Engineer: The target is a DUF4468 domain-containing protein from Flavobacterium: MRIVLFCFFFFSLFTFSQEKKVVDLLNKQLMKEIKKFSDEDSLKIIQPFHVDESKKLVLEVEKYNSYSEQWEVIKAEVPLDKISGFIRDINVIFETEYNDVSETITTYNEKRELLTTNTRNTNMFFTQISKENNIKSFRNAVLKAFKRAGFSINSEFWAN

The starting minibinder is: RRRRFDDLNRRAQELLYKFRRKLRKKAKKKRKDGDEDGLLDELMELLREFFDENSDLLNEDFYEEEAEFIEDLVKQ

This is the structural model for those sequences.
């Protein structure tokens, strides 16, 4: 057994644990918000926050859009190593420097008939965390876990 | 009438966020340079142009909210 191989193994375990910490923090906050604000919010989680086999952060949700009178299924994917910012302006958002977020929106009418599906690349990953005020401890915990996982990430703006 | 950013089309939400970020940076720079004369009027003109250019995606109900954001931003 080589010391170098042993160190790589423990480094991989530590990095994986910090990625899991990020995911757990995000899911906990989103679920708390859904539960707390369920009276007026149609948001449902289809796939909770997770990291896929390609090391992309993934979230898939469904919500009703009352302006368009349509159901929307929104799937967002972003490589973890492309995330450069973590900010809040109404929604809590992961930013990328380039358009590294893949966003697929599928819409359905009120009879649940498929209307459209469109995929685009954008620089913003919307976490759907938008309703609870004064969650700076959540912000700080996520930033810490990202930095401990070895990612360069900042938070240039955070509305309370 | 309620303000509901969550009800906006995702592209409209992105446009509003990018616009607000641009305004925040502009106000911050003008304060650092000590050049705040006419800042409110300048930002309000930018708001008018922004809504005119994006009327396909933006709802007029949100114009008042963005005007309030600008007034608060200038008072910082």
């Amino acid at each position: 057994m080589r010391i170098v191989l042993f160190c790589f193994f423990f480094f991989s375990l530590f990095t994986f644990s910090q990625e899991k910490k990020v995911v757990d923090l995000l899911n906990k906050q989103l679920m708390k918000e859904i539960k707390k604000f369920s009276d007026e919010d149609s948001l449902k989680i289809i796939q909770p926050f997770h990291v896929d086999e390609s090391k992309k952060l993934v979230l898939e949700v469904e919500k009703y859009n009352s302006y368009s009178e349509q159901w929307e299924v929104i799937k967002a994917e972003v490589p973890l190593d492309k995330i450069s910012g973590f900010i809040r302006d109404i929604n809590v958002i992961f930013e990328t420097e380039y358009n590294d977020v893949s966003e697929t929106i599928t819409t359905y009418n009120e009879k649940r008939e498929l209307l459209t599906t469109n995929t685009r690349n954008t620089n913003m990953f919307f976490t759907q965390i938008s309703k609870e005020n004064n969650i700076k401890s959540f912000r700080n915990a996520v930033l810490k876990a990202f930095k401990r996982a070895g990612f360069s990430i900042n938070s240039e703006f955070w509305a309370n | 009438r309620r303000r509901r950013f969550d009800d906006l089309n995702r592209r409209a939400q992105e446009l509003l966020y990018k616009f607000r970020r641009k305004l925040r940076k502009k106000a911050k720079k003008k304060r650092k340079d000590g050049d705040e004369d006419g800042l409110l009027d300048e930002l309000m003109e930018l708001l008018r142009e922004f809504f005119d250019e994006n009327s396909d995606l933006l709802n007029e109900d949100f114009y008042e909210e963005e005007a309030e954001f600008i007034e608060d931003l200038v008072k910082q």

Analyst: All structures and binding effects here are model predictions, so experiments might show something different.

Engineer: What does p.Glu14Leu do in the binder's first helix?

Analyst: It is predicted to boost binding, and this variant becomes the current lead. The starting design has no reliable placement on the target, whereas Leu14 now rests against target Arg120. Leucine plausibly suits the hydrocarbon stretch of that arginine.

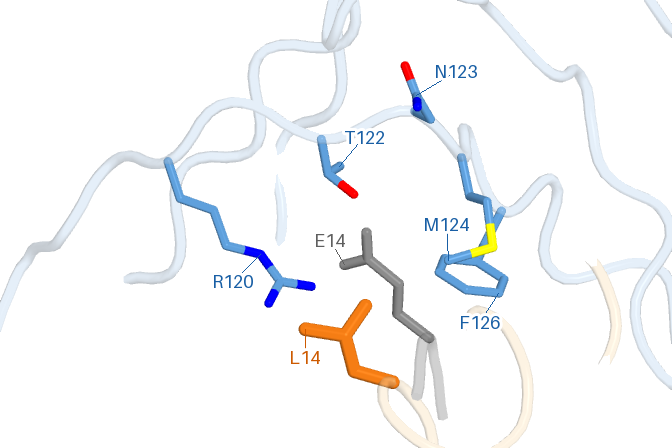
The p.Glu14Leu site, with the old side chain in gray, the new in orange, and target residues including Arg120, Met124 and Phe126 in blue. Dashes in these pictures mark polar contacts in a single prediction; some don't hold up in repeat predictions, and the text doesn't count them.

Engineer: And p.Arg21Met, further along that helix?

Analyst: Predicted binding diminishes sharply, so Arg21 stays. It forms salt bridges with target Glu95 and Glu97 and a hydrogen bond to the target's Thr96 backbone. With methionine, the binder no longer docks convincingly, suggesting that this design depends on those polar links.

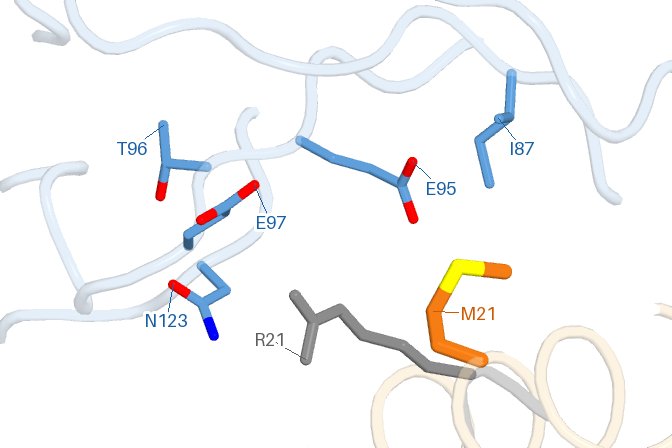
The p.Arg21Met site beside target Glu95, Thr96 and Glu97.

Engineer: What about reversing a charge in the helix with p.Arg11Asp?

Analyst: That is predicted to boost binding and is carried forward. Arg11 has no lasting contact, while Asp11 pairs with target Arg120. The complementary charge probably helps, even though binder Lys25 loses its salt bridge to target Glu97.

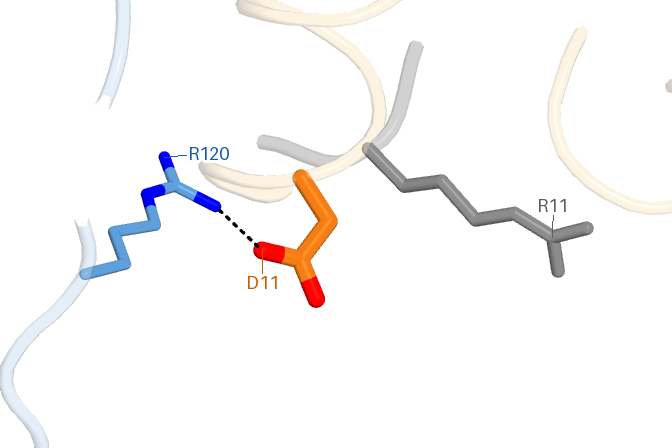
The p.Arg11Asp site with target Arg120.

Engineer: How do p.Asn9Asp in the preceding loop and p.Arg10Gln in the helix fare together?

Analyst: They boost predicted binding and join the current lead. Asn9 lies against target Tyr67, while Asp9 only grazes target Asn65. Arg10 pairs with target Glu103 but sits near the target's positive Arg120. Gln10 keeps the packing on target Ile105 and hydrogen-bonds to target Glu72 and, through its backbone, Arg120. Binder Leu14 also reaches target Thr122. Relief of repulsion may contribute, but neither mutation is tested alone.

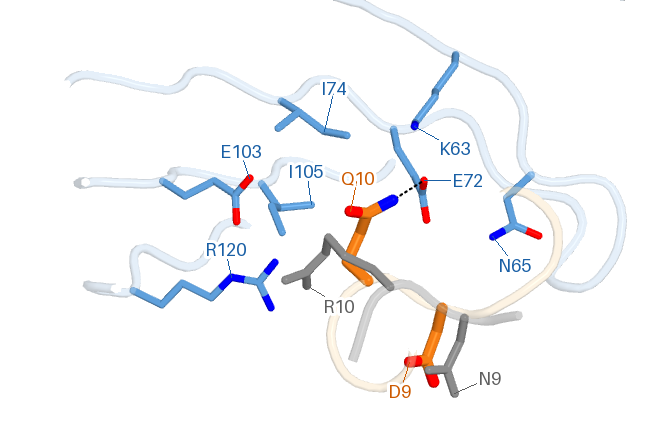
The p.Asn9Asp and p.Arg10Gln sites with target Asn65, Glu72, Glu103, Ile105 and Arg120.

Engineer: What does p.Arg21Met do on this background?

Analyst: Again it is predicted to diminish binding greatly, and it is dropped. The salt bridge from Arg21 to target Glu95 disappears, along with any dependable binding arrangement.

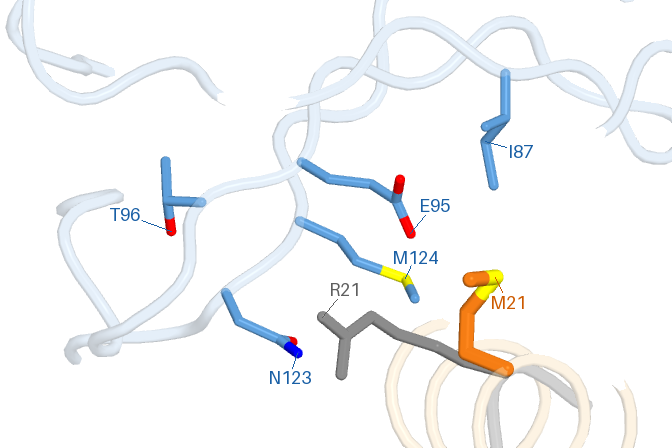
The p.Arg21Met site with target Ile87, Glu95 and Met124.

Engineer: Take p.Phe5Leu in the loop with p.Leu14Phe in the helix.

Analyst: Modelled binding is much diminished, so the current lead stands. Either residue at position 5 touches target Ile90. Leu14 contacts target Arg120, Thr122 and Phe126, while Phe14 contacts Met124 and Phe126. Binder Gln10 switches its hydrogen bond from target Glu72 to Glu103, binder Leu8 loses its backbone bond to target Asn65, and binder Asp6 gains target Ser130. The bulkier ring might shift the binder, though either mutation could be responsible.

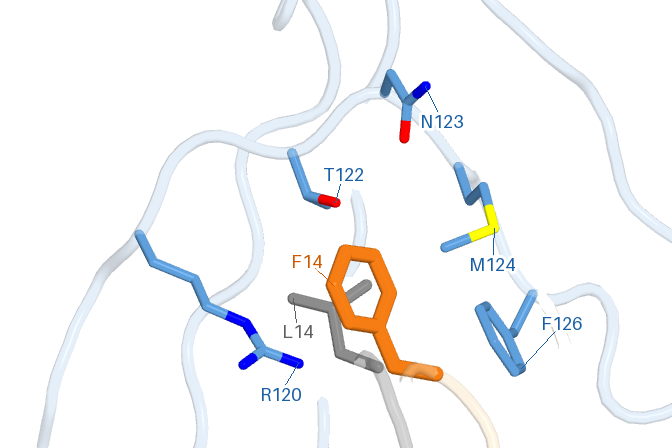
The p.Leu14Phe site among target Arg120, Thr122, Met124 and Phe126.

Engineer: What happens with p.Gln10His and p.Tyr17Ala, both in the helix?

Analyst: The pair is predicted to boost binding and is kept. Gln10 contacts target Glu72, Ile105 and Arg120. His10 makes a backbone hydrogen bond to target Glu72, bonds to Glu103, and nestles against Ile74, Ile105 and Phe126. Ala17 gives up the tyrosine's contacts with target Ile90, Asn91 and Ile93 but retains Met124 and Phe126. Binder Gln13 gains target Phe126, and binder Leu14 trades target Arg120 for Met124. The helix may seat more snugly, despite binder Arg24 losing its salt bridge to target Glu95.

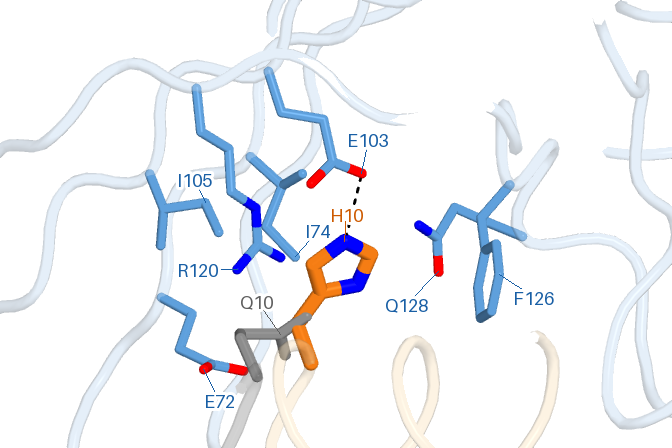
The p.Gln10His site with target Glu72, Ile74, Glu103, Ile105 and Phe126.

Engineer: And p.Ala17Arg with p.Arg21Glu, a helical turn apart?

Analyst: They are predicted to diminish binding severely, and neither is retained. Arg17 keeps the alanine's partners and adds target Asp89, Ile90 and Ile93. Glu21 hydrogen-bonds to target Asn123, but replaces the salt bridge to target Glu95 with a like-charge encounter. Binder Leu16 also loses target Ile90. Repulsion, crowding or both could outweigh the added contacts.

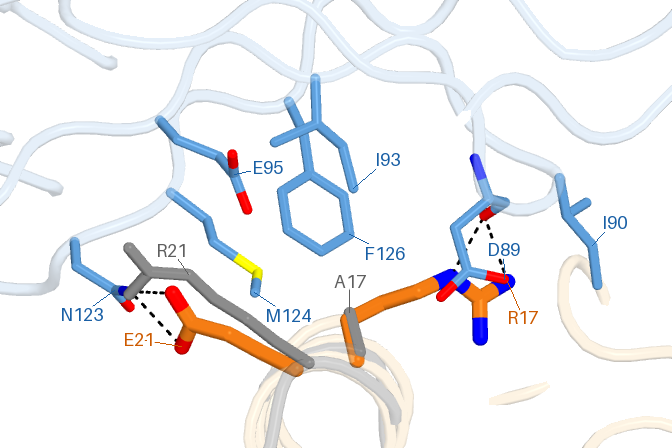
The p.Ala17Arg and p.Arg21Glu sites with target Asp89, Ile90, Glu95 and Met124.

Engineer: How about the helix neighbours p.Gln13Phe and p.Leu14Ile?

Analyst: This variant strongly diminishes predicted binding and is set aside. Phe13 keeps the glutamine's contact with target Phe126 and adds Ile90 and Asn91. However, Ile14 holds only target Phe126, where leucine also reaches Thr122 and Met124, and binder His10 loses target Phe126. Isoleucine branches nearer the backbone and may fit poorly, but its effect isn't isolated.

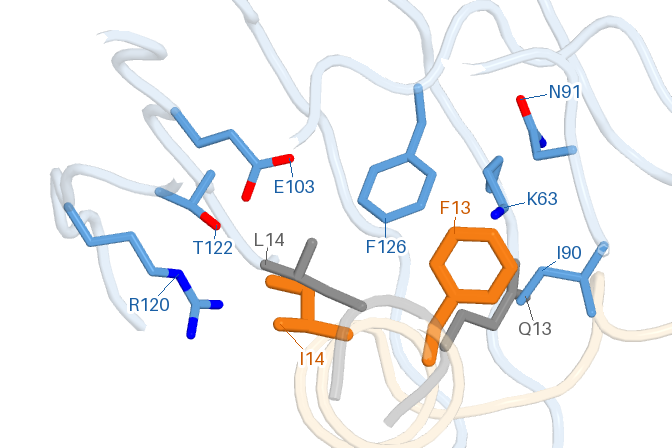
The p.Gln13Phe and p.Leu14Ile sites with target Ile90, Asn91, Thr122 and Phe126.

Engineer: What do p.Arg20Glu and p.Lys28Arg do, later in the helix?

Analyst: They are predicted to diminish binding markedly, leaving the current lead in place. Arg20 forms a salt bridge with target Asp89, whereas Glu20 puts a negative charge beside it, and binder Leu16 loses target Ile90. Either residue at position 28 pairs with target Glu156, so the charge reversal seems the likelier cause.

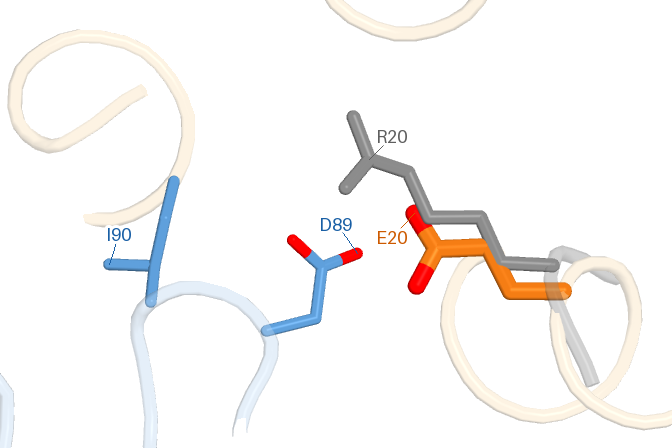
The p.Arg20Glu site beside target Asp89 and Ile90.

Engineer: Consider p.Asp7Asn in the loop with p.Lys28Asn in the helix.

Analyst: Predicted binding is essentially unchanged, and the variant isn't adopted. Position 7 bonds to target Asn65 through its backbone, which either residue can do. Asn28 loses the salt bridge to target Glu156, while binder Arg3 gains one to target Glu40 and touches target Lys131. These changes may offset each other, or each may matter little.

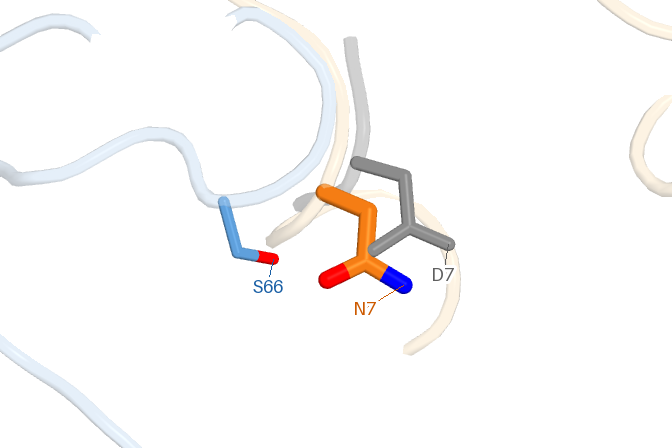
The p.Asp7Asn site with target Ser66.

Engineer: What about p.Arg24Ile in the helix?

Analyst: It leaves modelled binding about level, so Arg24 remains. Isoleucine still leans on target Phe157 but cannot keep the salt bridge to target Asp89, which appears dispensable. Meanwhile, target Glu156 changes partners from binder Lys28 to binder Arg21.

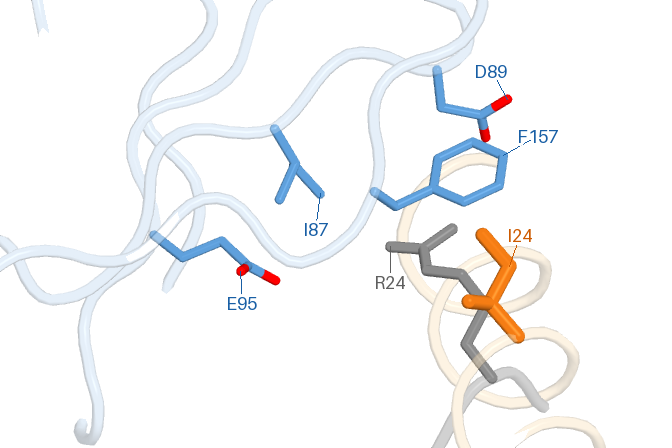
The p.Arg24Ile site with target Asp89 and Phe157.

Engineer: And the loop mutations p.Phe5Leu and p.Asp6Trp?

Analyst: No real change in binding is predicted, and neither is kept. Leu5 preserves the contact with target Ile90. Trp6 replaces a salt bridge to target Lys131 with packing on Ser130 and Lys131. Binder Asp9 settles against target Asn65, while binder His10 and Lys28 lose target Ile105 and Glu156, respectively. Tolerance of Leu5 here hints that Phe14 causes the earlier drop, although the backgrounds differ.

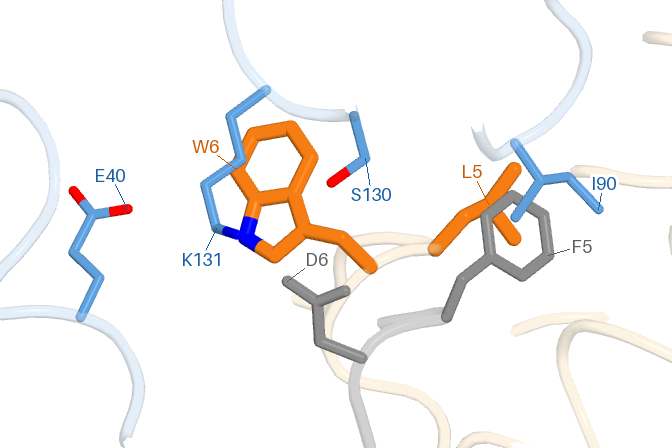
The p.Phe5Leu and p.Asp6Trp sites with target Ile90, Ser130 and Lys131.

Engineer: What does p.Lys28Arg do alone?

Analyst: Its predicted effect is about neutral, so Lys28 stays. Both positive side chains form a salt bridge with target Glu156. That points to p.Arg20Glu as the damaging mutation when the two are combined.

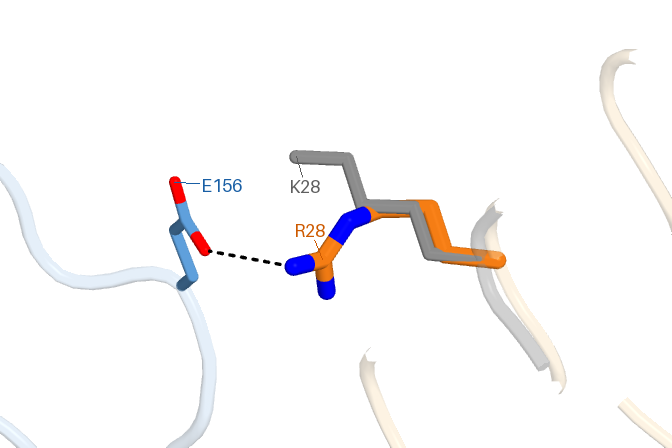
The p.Lys28Arg site with target Glu156.

Engineer: How do p.Leu16Gln and p.Ala17Val fare in the helix?

Analyst: They are predicted to diminish binding substantially and are discarded. Gln16 still touches target Ile90. Val17 keeps target Met124 but exchanges Phe126 for Ile90 and Ile93. Although hydrogen bonds appear elsewhere, binder Phe5, His10 and Leu14 lose target Ile90, Ile105 and Thr122, respectively. Valine might displace the helix, or polar glutamine might suit the greasy surface less well.

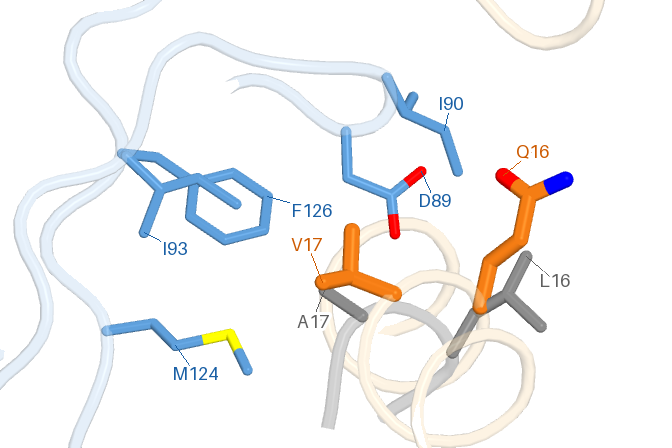
The p.Leu16Gln and p.Ala17Val sites with target Ile90, Ile93, Met124 and Phe126.

Engineer: What about p.Lys18Gln with p.Arg21Met in the same helix?

Analyst: Together they are predicted to boost binding, making this variant the current lead. Gln18 keeps the lysine's hydrogen bond to target Thr122 and its packing on Met124, and adds a bond to Asn123. Met21 gives up target Glu95 and lies against the target's hydrophobic Ile87, Met124 and Phe157. Binder Lys25 now pairs with target Glu95 and touches Phe157, and binder Arg3 bonds to the target's Ile90 backbone.

Methionine alone fares badly in earlier designs, so it may work only when other contacts hold the helix in place. That support could come from Gln18, the intervening mutations or both.

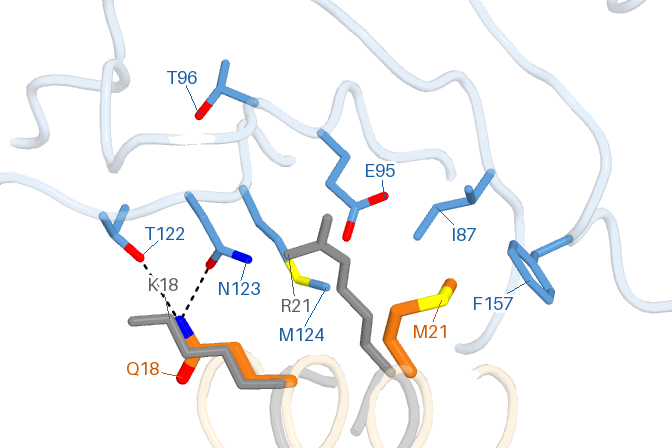
The p.Lys18Gln and p.Arg21Met sites with target Ile87, Glu95, Thr122, Asn123, Met124 and Phe157.

Engineer: Which design is best overall?

Analyst: That variant, which carries p.Asn9Asp, p.Arg10His, p.Arg11Asp, p.Glu14Leu, p.Tyr17Ala, p.Lys18Gln and p.Arg21Met. Together they are predicted to boost binding greatly over the start. Its sequence is: RRRRFDDLDHDAQLLLAQFRMKLRKKAKKKRKDGDEDGLLDELMELLREFFDENSDLLNEDFYEEEAEFIEDLVKQ

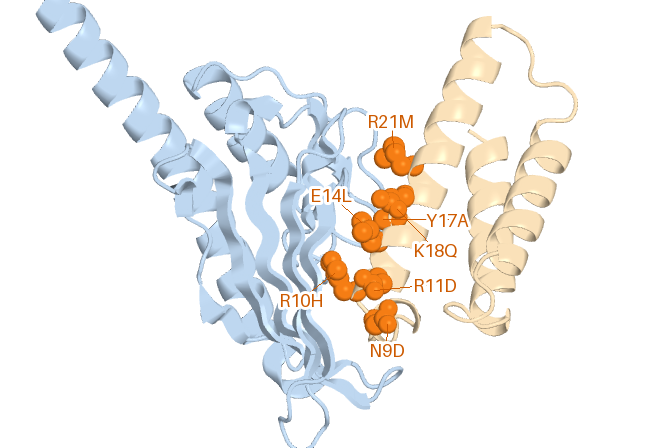
The whole final complex, with the target in pale blue, the binder in pale orange, and side chains that differ from the start as orange spheres.

Engineer: So what does this target want from a binder?

Analyst: The predictions favor a helix fitted against the target's hydrophobic Ile90, Met124 and Phe126, with leucine at binder positions 14 and 16 and a small alanine at 17. Binder His10 and Gln18 combine packing with hydrogen bonds, though they and Ala17 each arrive in paired mutations.

Around that core, the predictions favor complementary charges: an acid at binder position 11 for target Arg120, a base at 20 for target Asp89, and a base for target Glu95. Binder Arg21 can supply that last charge, and Met21 is favored only in the design where Lys25 does. Binder positions 5, 6, 7, 24 and 28 appear more tolerant.

The predictions argue against acids facing target Asp89 or Glu95, and against leaving Glu95 without a partner. Variants that replace binder Leu14 or enlarge Ala17 also fare poorly, always alongside another mutation, so new contacts there seem a poor trade for the existing fit.